# Nanobody edits against small nuclear ribonucleoprotein F

The target is small nuclear ribonucleoprotein F.

Target sequence: QSLPLNPKPFLNGLTGKPVMVKLKWGMEYKGYLVSVDGYMNMQLANTEEYIDGALSGHLGEVLIRCNNVLYIRGVEEEEEDGEMRE

Starting nanobody, numbered sequentially along the chain: QVQLQESGGGLVQPGGSLRLSCAASGDFNDNYDVGWYRQAPGHQRELVAVKNVDGSEKYTESVKGRFTISRDNARKMVYLQMNSLKPEDTAVYYCNAIIFRISSGVLYFYDYWGQGTQVTVSS

Computed backbone of the complex, before any changes:
Amino acid sequence: QSLPLNPKPFLNGLTGKPVMVKLKWGMEYKGYLVSVDGYMNMQLANTEEYIDGALSGHLGEVLIRCNNVLYIRGVEEEEEDGEMRE
Amino acid sequence: QVQLQESGGGLVQPGGSLRLSCAASGDFNDNYDVGWYRQAPGHQRELVAVKNVDGSEKYTESVKGRFTISRDNARKMVYLQMNSLKPEDTAVYYCNAIIFRISSGVLYFYDYWGQGTQVTVSS
């Protein structure tokens, strides 16, 4: 859709939630979106780095500059695999 | 789908002024960040100025107080006013836009670049 889009409402809706951020450079970061500043920089907490789909490290707090981003989406919080019942 | 075209570069004496223009065309809305970058021979492309969708601006330290980024959304134009030019400002200047779109719950950042315009500051 080509309607005007201010990205701040979308990002505000993700604040405090788990997100996946894909960078132009190929890596992905999965973590909690803590804040977004006026320059669209995004701070993530409890951040895991993925390269080619594989976990490559745990980075903790990460600041992601807007110009490095391809996309951001929410990640549904899925429960850890439940223990087998019965 | 989005095209950016710079103009206004040229040869100018030290201390002079120049105004770069960037015309945007194609299928986009007005919610995008704009910026100017420059690249001198043998150097990496560097940020010069950014104007975000909320109107905030950021400048690299070496141009603060001398350069001003602005935009005219009605005309789909982005400008860089360059004052007090120095030889070290010599470079190819590139217009950049980051366009935001949402599709299926994903916020996409689309990065577009112009082909560049040469600025040469020499005595």
């Amino acid at each position: 859709q080509s309607l005007p889009l201010n990205p701040k409402p979308f990002l505000n809706g993700l604040t405090g939630k788990p997100v996946m951020v894909k960078l132009k450079w190929g890596m992905e970061y999965k973590g909690y979106l803590v804040s977004v500043d006026g320059y669209m920089n995004m701070q993530l907490a409890n951040t895991e780095e993925y390269i080619d789909g594989a976990l490559s490290g745990h980075l903790g707090e990460v600041l992601i500059r807007c110009n490095n981003v391809l996309y951001i989406r929410g990640v549904e919080e899925e429960e850890e695999d439940g223990e087998m019942r019965e | 789908q989005v095209q950016l075209q710079e103009s206004g570069g040229g040869l100018v004496q030290p201390g002079g002024s120049l105004r770069l223009s960037c015309a945007a065309s194609g299928d986009f809305n007005d919610n995008y960040d704009v910026g100017w970058y420059r690249q001198a021979p043998g150097h990496q492309r560097e940020l010069v100025a950014v104007k975000n969708v909320d109107g905030s601006e950021k400048y690299t330290e070496s141009v603060k107080g001398r350069f001003t980024i602005s935009r005219d959304n009605a005309r789909k134009m982005v400008y860089l006013q360059m004052n007090s030019l120095k030889p070290e400002d010599t470079a190819v200047y590139y217009c950049n836009a980051i366009i935001f779109r949402i599709s299926s719950g994903v916020l996409y950042f689309y990065d577009y670049w112009g082909q560049g315009t040469q600025v040469t500051v020499s005595s």

All structures and effects described here are computed predictions and may differ from real binding.

## The strand at target Y71 and the loop at target Y39

The first trial combines N52H in CDR2 with V106E and Y108F in CDR3. Judged against the starting design, the variant's predicted hold on the target is neither firmer nor looser. H52 trades contact with target Y39 for a hydrogen bond to the backbone of target G38. E106 still lies against target Y71 and R73 and adds a salt bridge to the arginine, while F108 meets Y71 as the tyrosine did. The new polar contacts bring no net gain, and the starting design remains the running best.

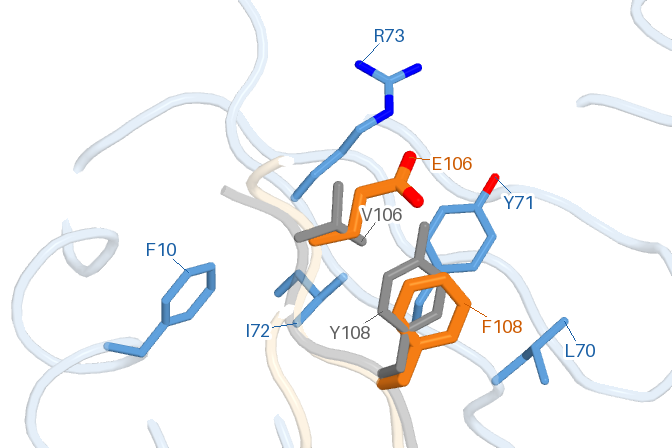
V106E and Y108F are shown near target Y71 and R73, with old side chains gray, new ones orange and target residues blue. Here and below, any dashes link polar atoms that lie close in one sampled model; some don't hold up in repeat predictions, and the text doesn't count them.

The next trial makes D33N in CDR1, S56A in CDR2 and S103R in CDR3. According to the structural model, these edits greatly increase binding. Where D33 only grazed target C66, N33 hydrogen-bonds to the backbone of target Y39. Unlike a carboxylate, an amide can donate a hydrogen bond and carries no charge to bury, which may suit this spot. A56 largely withdraws from Y39, and position 103 stays free of the target. Binder N52 also engages target G38, and binder I98 reaches C66. The credit cannot be divided, and all three edits pass into the running best.

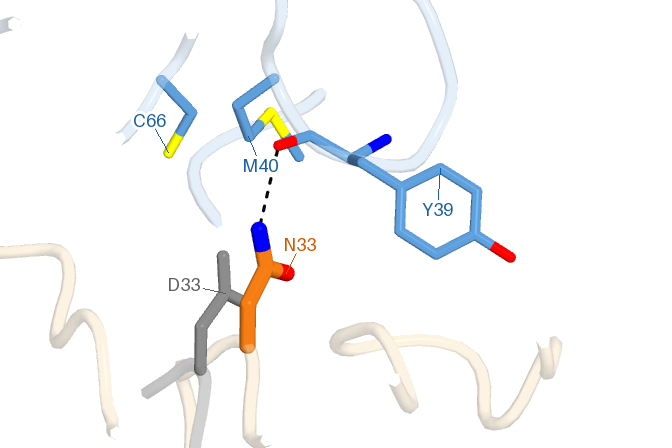
D33N is shown with target Y39, M40 and C66.

In the variant with D30F in CDR1 and I98T and L107A in CDR3, predicted recognition of the target is far poorer. Binder L107 filled a hydrophobic patch formed by target P7, F10, L11 and I72. Alanine keeps the backbone hydrogen bond to I72, but otherwise reaches only F10. T98 gives up the isoleucine's contacts with target C66 and N67, and F30 merely brushes target L5. Binder F100 also leaves target M40 and C66. Lost nonpolar packing is a likely cause, and the edits are dropped.

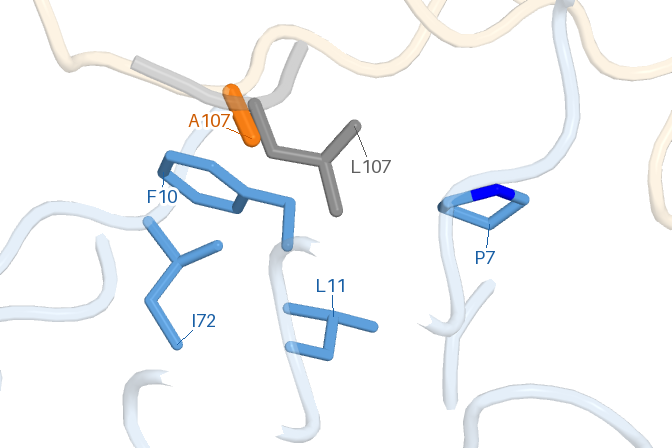
L107A is shown with target P7, F10, L11 and I72.

Following N33T, N52D and Y108F, the modelled complex is less stable. T33 loses the hydrogen bond to the target's Y39 backbone. D52 forms a salt bridge with target K8, but abandons G38 and Y39, while F108 keeps its place on target Y71. Binder I98 leaves target C66 and N67, and new contacts with the target's N-terminal segment do not appear to compensate. The running best retains both asparagines and the tyrosine.

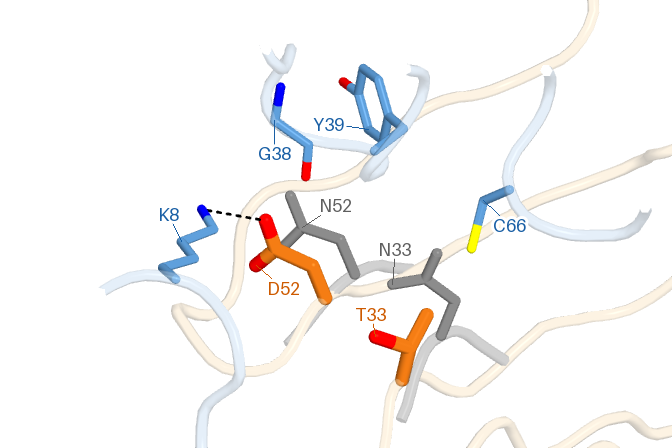
N52D and N33T are shown with target K8, G38, Y39 and C66.

Another trial joins V50T to L107E and Y108K. Judged against the running best, this variant's predicted hold is much looser, and it is discarded. The model cannot place it reliably, so only the old contacts are informative: binder V50 lay against target Y39, L107 in the hydrophobic patch, and Y108 against target Y71. Each edit puts a more polar group on a largely nonpolar surface, and burying a glutamate at 107 is plausibly the most costly.

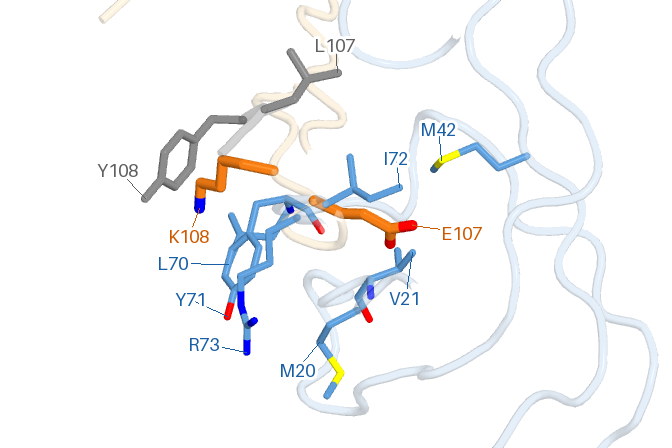
L107E and Y108K are shown near target L70, Y71 and I72, with the variant laid onto the earlier design's pose.

## The target's N-terminal segment and the helix at C66

According to the structural model, N31Q alone, in CDR1, decreases binding. Binder N31 nestled against target P4, L5 and P7 and hydrogen-bonded to the L5 backbone, whereas Q31 retains only P4. The amide is the same but sits one methylene further out, which suggests that reach matters here. The bond from binder N33 to target Y39 also disappears, and the running best keeps N31.

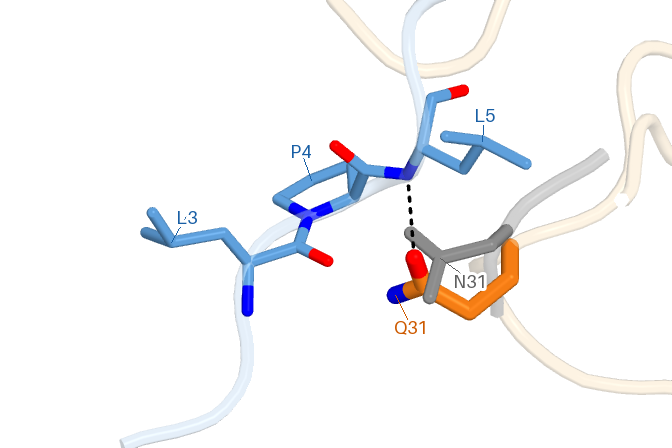
N31Q is shown with target L3, P4 and L5, with the old binder laid onto the new pose.

In the I98W variant, predicted recognition is much poorer. The isoleucine rested against target C66 and N67, but the tryptophan finds no lasting contact. The nanobody sits differently, losing the hydrogen bonds from its N31 and N33 and the contact between its V50 and target Y39. The indole is probably too bulky for this position, and the edit is set aside.

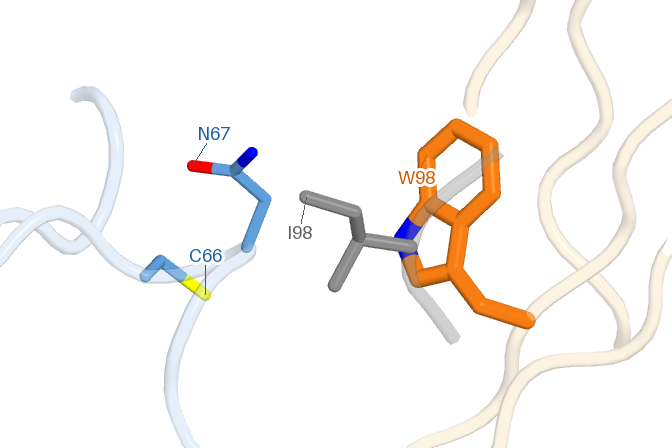
I98W is shown with target C66 and N67.

Following K58F, I102F and L107V, the complex is predicted to be far less stable, and no dependable binding arrangement emerges. Previously, binder K58 grazed target Y39, I102 lay against target L5 and F10, and L107 filled the neighbouring patch. A larger ring at 102 beside a shorter, β-branched side chain at 107 may fit poorly even though both are hydrophobic. No edit can be singled out, and none is kept.

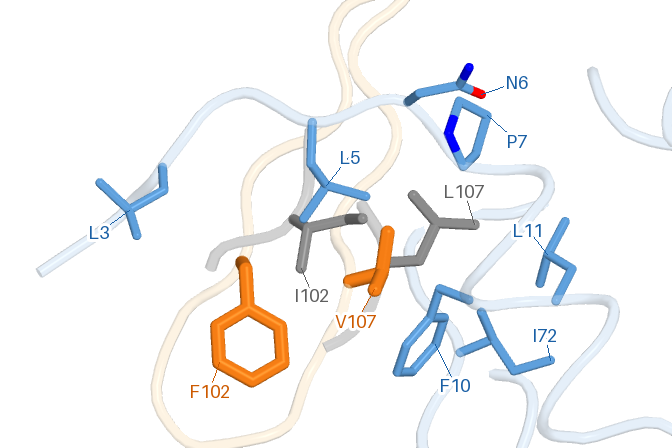
L107V and I102F are shown near target L5, P7, F10, L11 and I72.

Judged against the running best, the I98E variant has a looser predicted hold. Glutamate only skims target C66 and N67, where isoleucine fitted closely, and it forms no salt bridge to offset the cost of shielding its charge from water. Taken with the tryptophan result, this suggests that the position needs both moderate size and nonpolar character. I98 stays.

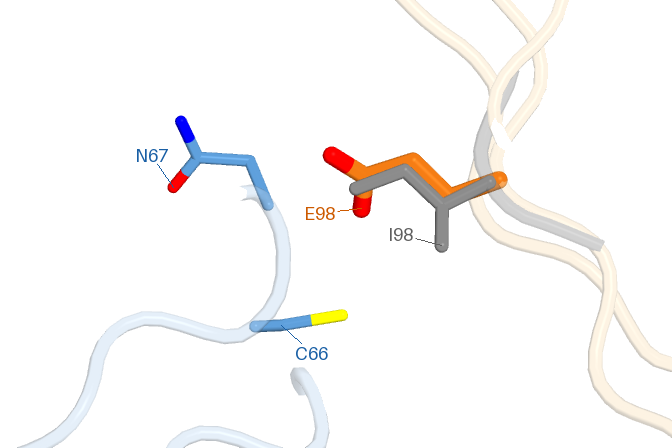
I98E is shown with target C66 and N67.

According to the structural model, N31K, D54L and I98K together sharply decrease binding. K31 loses the asparagine's hold on the target's N-terminal segment, L54 cannot reproduce the aspartate's salt bridge with target K8, and K98 meets target C66 but not N67. The nanobody moves, and its N33 and N52 lose contacts with the target's G38–Y39 loop. Several anchors are disturbed at once, and the variant is not carried forward.

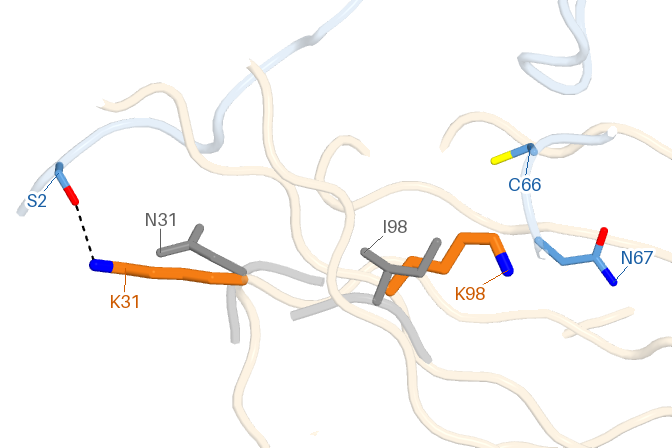
N31K and I98K are shown with target S2, C66 and N67, with the old binder laid onto the new pose.

## The surface around target P7, F10 and M40

In the variant carrying V53L alone, in CDR2, predicted recognition is better. Valine lightly touched target K8 and M40, and leucine extends that light contact to P7. The longer nonpolar side chain may fill the space between proline and methionine more fully, although the change in contacts is modest. V53L joins the running best.

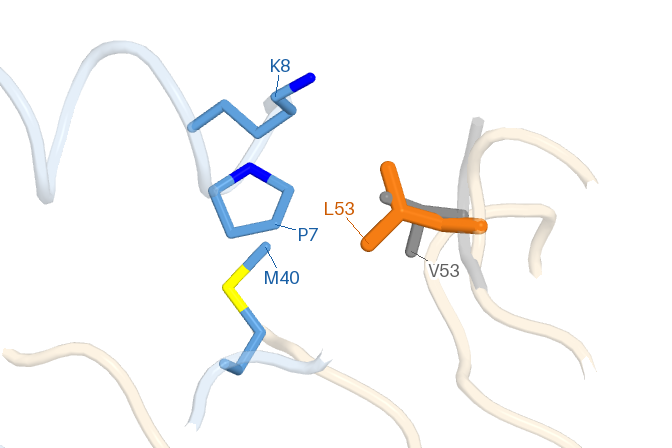
V53L is shown with target P7, K8 and M40.

Following N31T, D54E and F109H, the modelled complex is less stable. T31 loses the hydrogen bond to target L5 and only grazes P4, while E54 preserves the salt bridge with target K8. In CDR3, H109 retains the backbone hydrogen bond to target L70 and contact with C66 and V69, but loses M40, perhaps because its ring is smaller and more polar. Binder Y32 gains contacts with target N6, P7 and M40, evidently without making up the difference. The running best is unchanged.

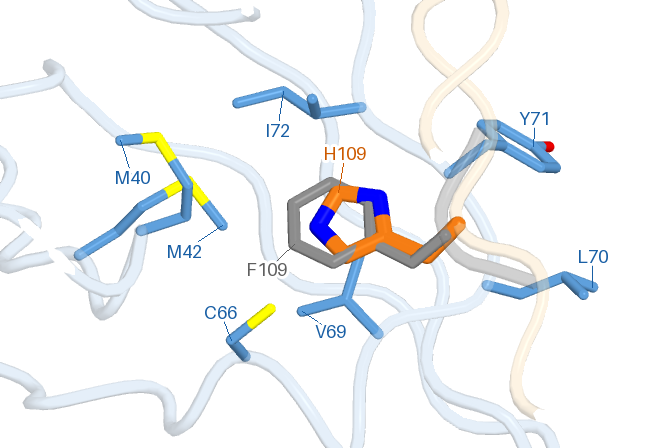
F109H is shown near target M40, C66, V69 and L70.

A trial confined to CDR3 makes I98P, I102L and L107M. Judged against the running best, the variant's predicted hold is looser. P98 leaves target C66 and N67, and L102 keeps target F10 but not L5. M107 preserves the backbone hydrogen bond to target I72 and most of the patch, missing L11. Binder N31 and N33 lose their hydrogen bonds, although new ones form to target P4 and L5. Hydrophobicity without the matching shape seems insufficient, and the edits are dropped.

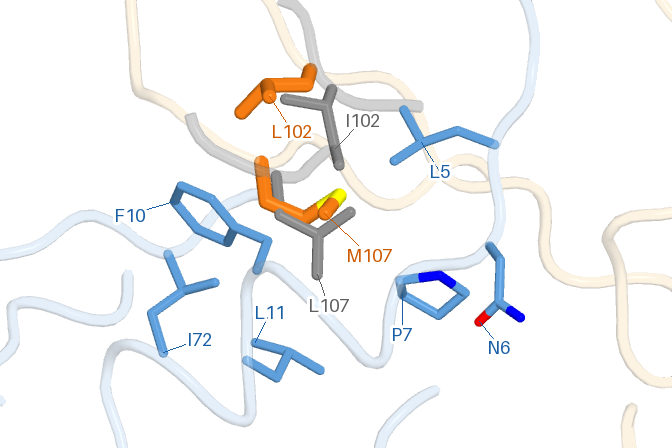
L107M and I102L are shown near target L5, P7, F10, L11 and I72.

## The margins of the interface

According to the structural model, I102L, G105V and D111E leave binding essentially unaffected. L102 again keeps target F10 and loses L5, this time adding a hydrogen bond from its backbone to target S2. V105 skims target F10, I72 and R73, and E111 maintains the aspartate's salt bridge with target K24. The variant is not adopted, but it suggests that I102L is tolerable and that the preceding loss owes more to position 98 or 107.

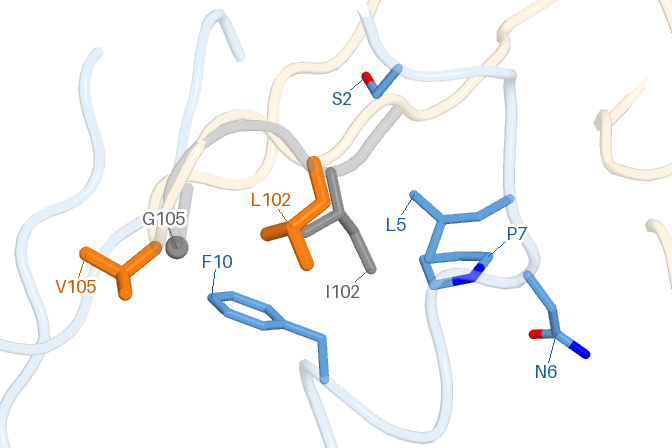
I102L and G105V are shown near target S2, L5 and F10.

In the variant with D30I and V34A in CDR1 and D111E in CDR3, predicted recognition is better. Positions 30 and 34 have no persistent contact with the target before or after, and E111 keeps the salt bridge to target K24. Binder D54 settles more closely against target K8. These contacts do not explain the gain, which could arise indirectly from the shape of CDR1. All three edits enter the running best.

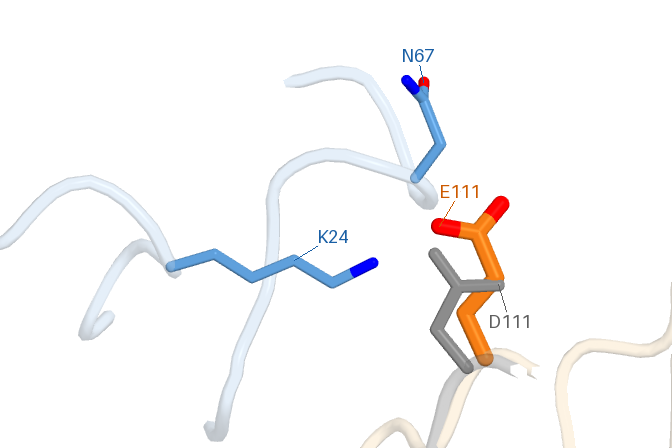
D111E is shown with target K24 and N67.

Following N31A, N52Y and Y108Q, the predicted complex is much less stable. A31 touches target L5 but has no side-chain amide to bond with its backbone. Y52 keeps contact with target Y39 while losing G38 and its hydrogen bond, and Q108 only brushes target L70 and Y71, where an aromatic ring had rested against Y71. Binder N33 and V50 also let go of Y39. The losses span all three CDRs, and the edits are discarded.

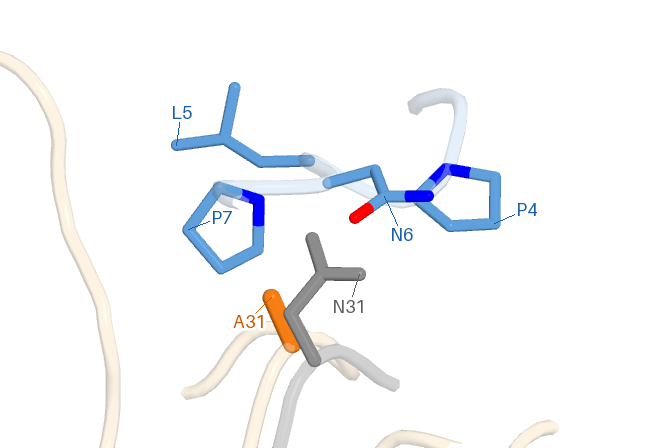
N31A is shown with target P4, L5, N6 and P7.

## The interface as a whole

The best design overall carries D30I, D33N, V34A, V53L, S56A, S103R and D111E. It is predicted to bind far better than the starting design, with a confidently modelled interface.

Final sequence: QVQLQESGGGLVQPGGSLRLSCAASGDFNINYNAGWYRQAPGHQRELVAVKNLDGAEKYTESVKGRFTISRDNARKMVYLQMNSLKPEDTAVYYCNAIIFRIRSGVLYFYEYWGQGTQVTVSS

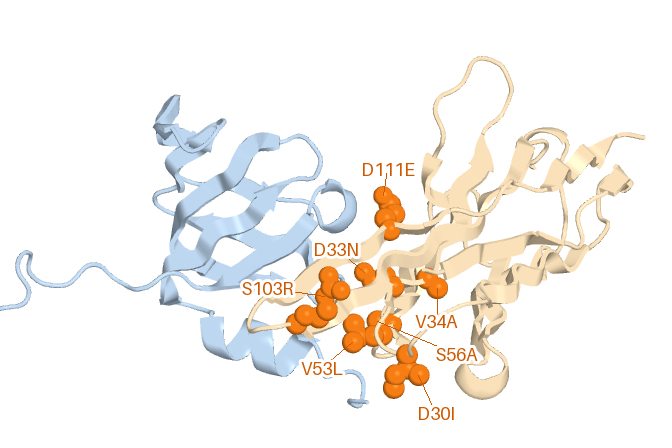
The final complex is shown with the target pale blue, the binder pale orange and side chains that differ from the start as orange spheres.

The predictions favor a CDR3 that pairs with the target's strand, through backbone hydrogen bonds from binder 107 to I72 and from binder 109 to L70, surrounded by well-fitted nonpolar side chains. Leucine at 107 covers target P7, F10, L11 and I72, while phenylalanines at 100 and 109 meet target M40 and C66. Isoleucine at 98 suits target C66 and N67, and every replacement tried appears in a poorer variant. An aromatic ring at 108 suits target Y71, isoleucine or leucine at 102 suits target F10, and leucine is preferred to valine at 53, beside target P7 and M40.

Around this core, the model favors asparagines at binder 31, 33 and 52, bonded to the target backbone at L5, Y39 and G38 respectively. Acidic residues at 54 and 111 pair with target K8 and K24. The predictions argue against bulk or charge at 98, changing the length of the side chain at 31, and shortening or charging the one at 107, although that last inference rests on combined edits. They also discourage giving up close packing or a hydrogen bond to the target's backbone for the sake of a new salt bridge.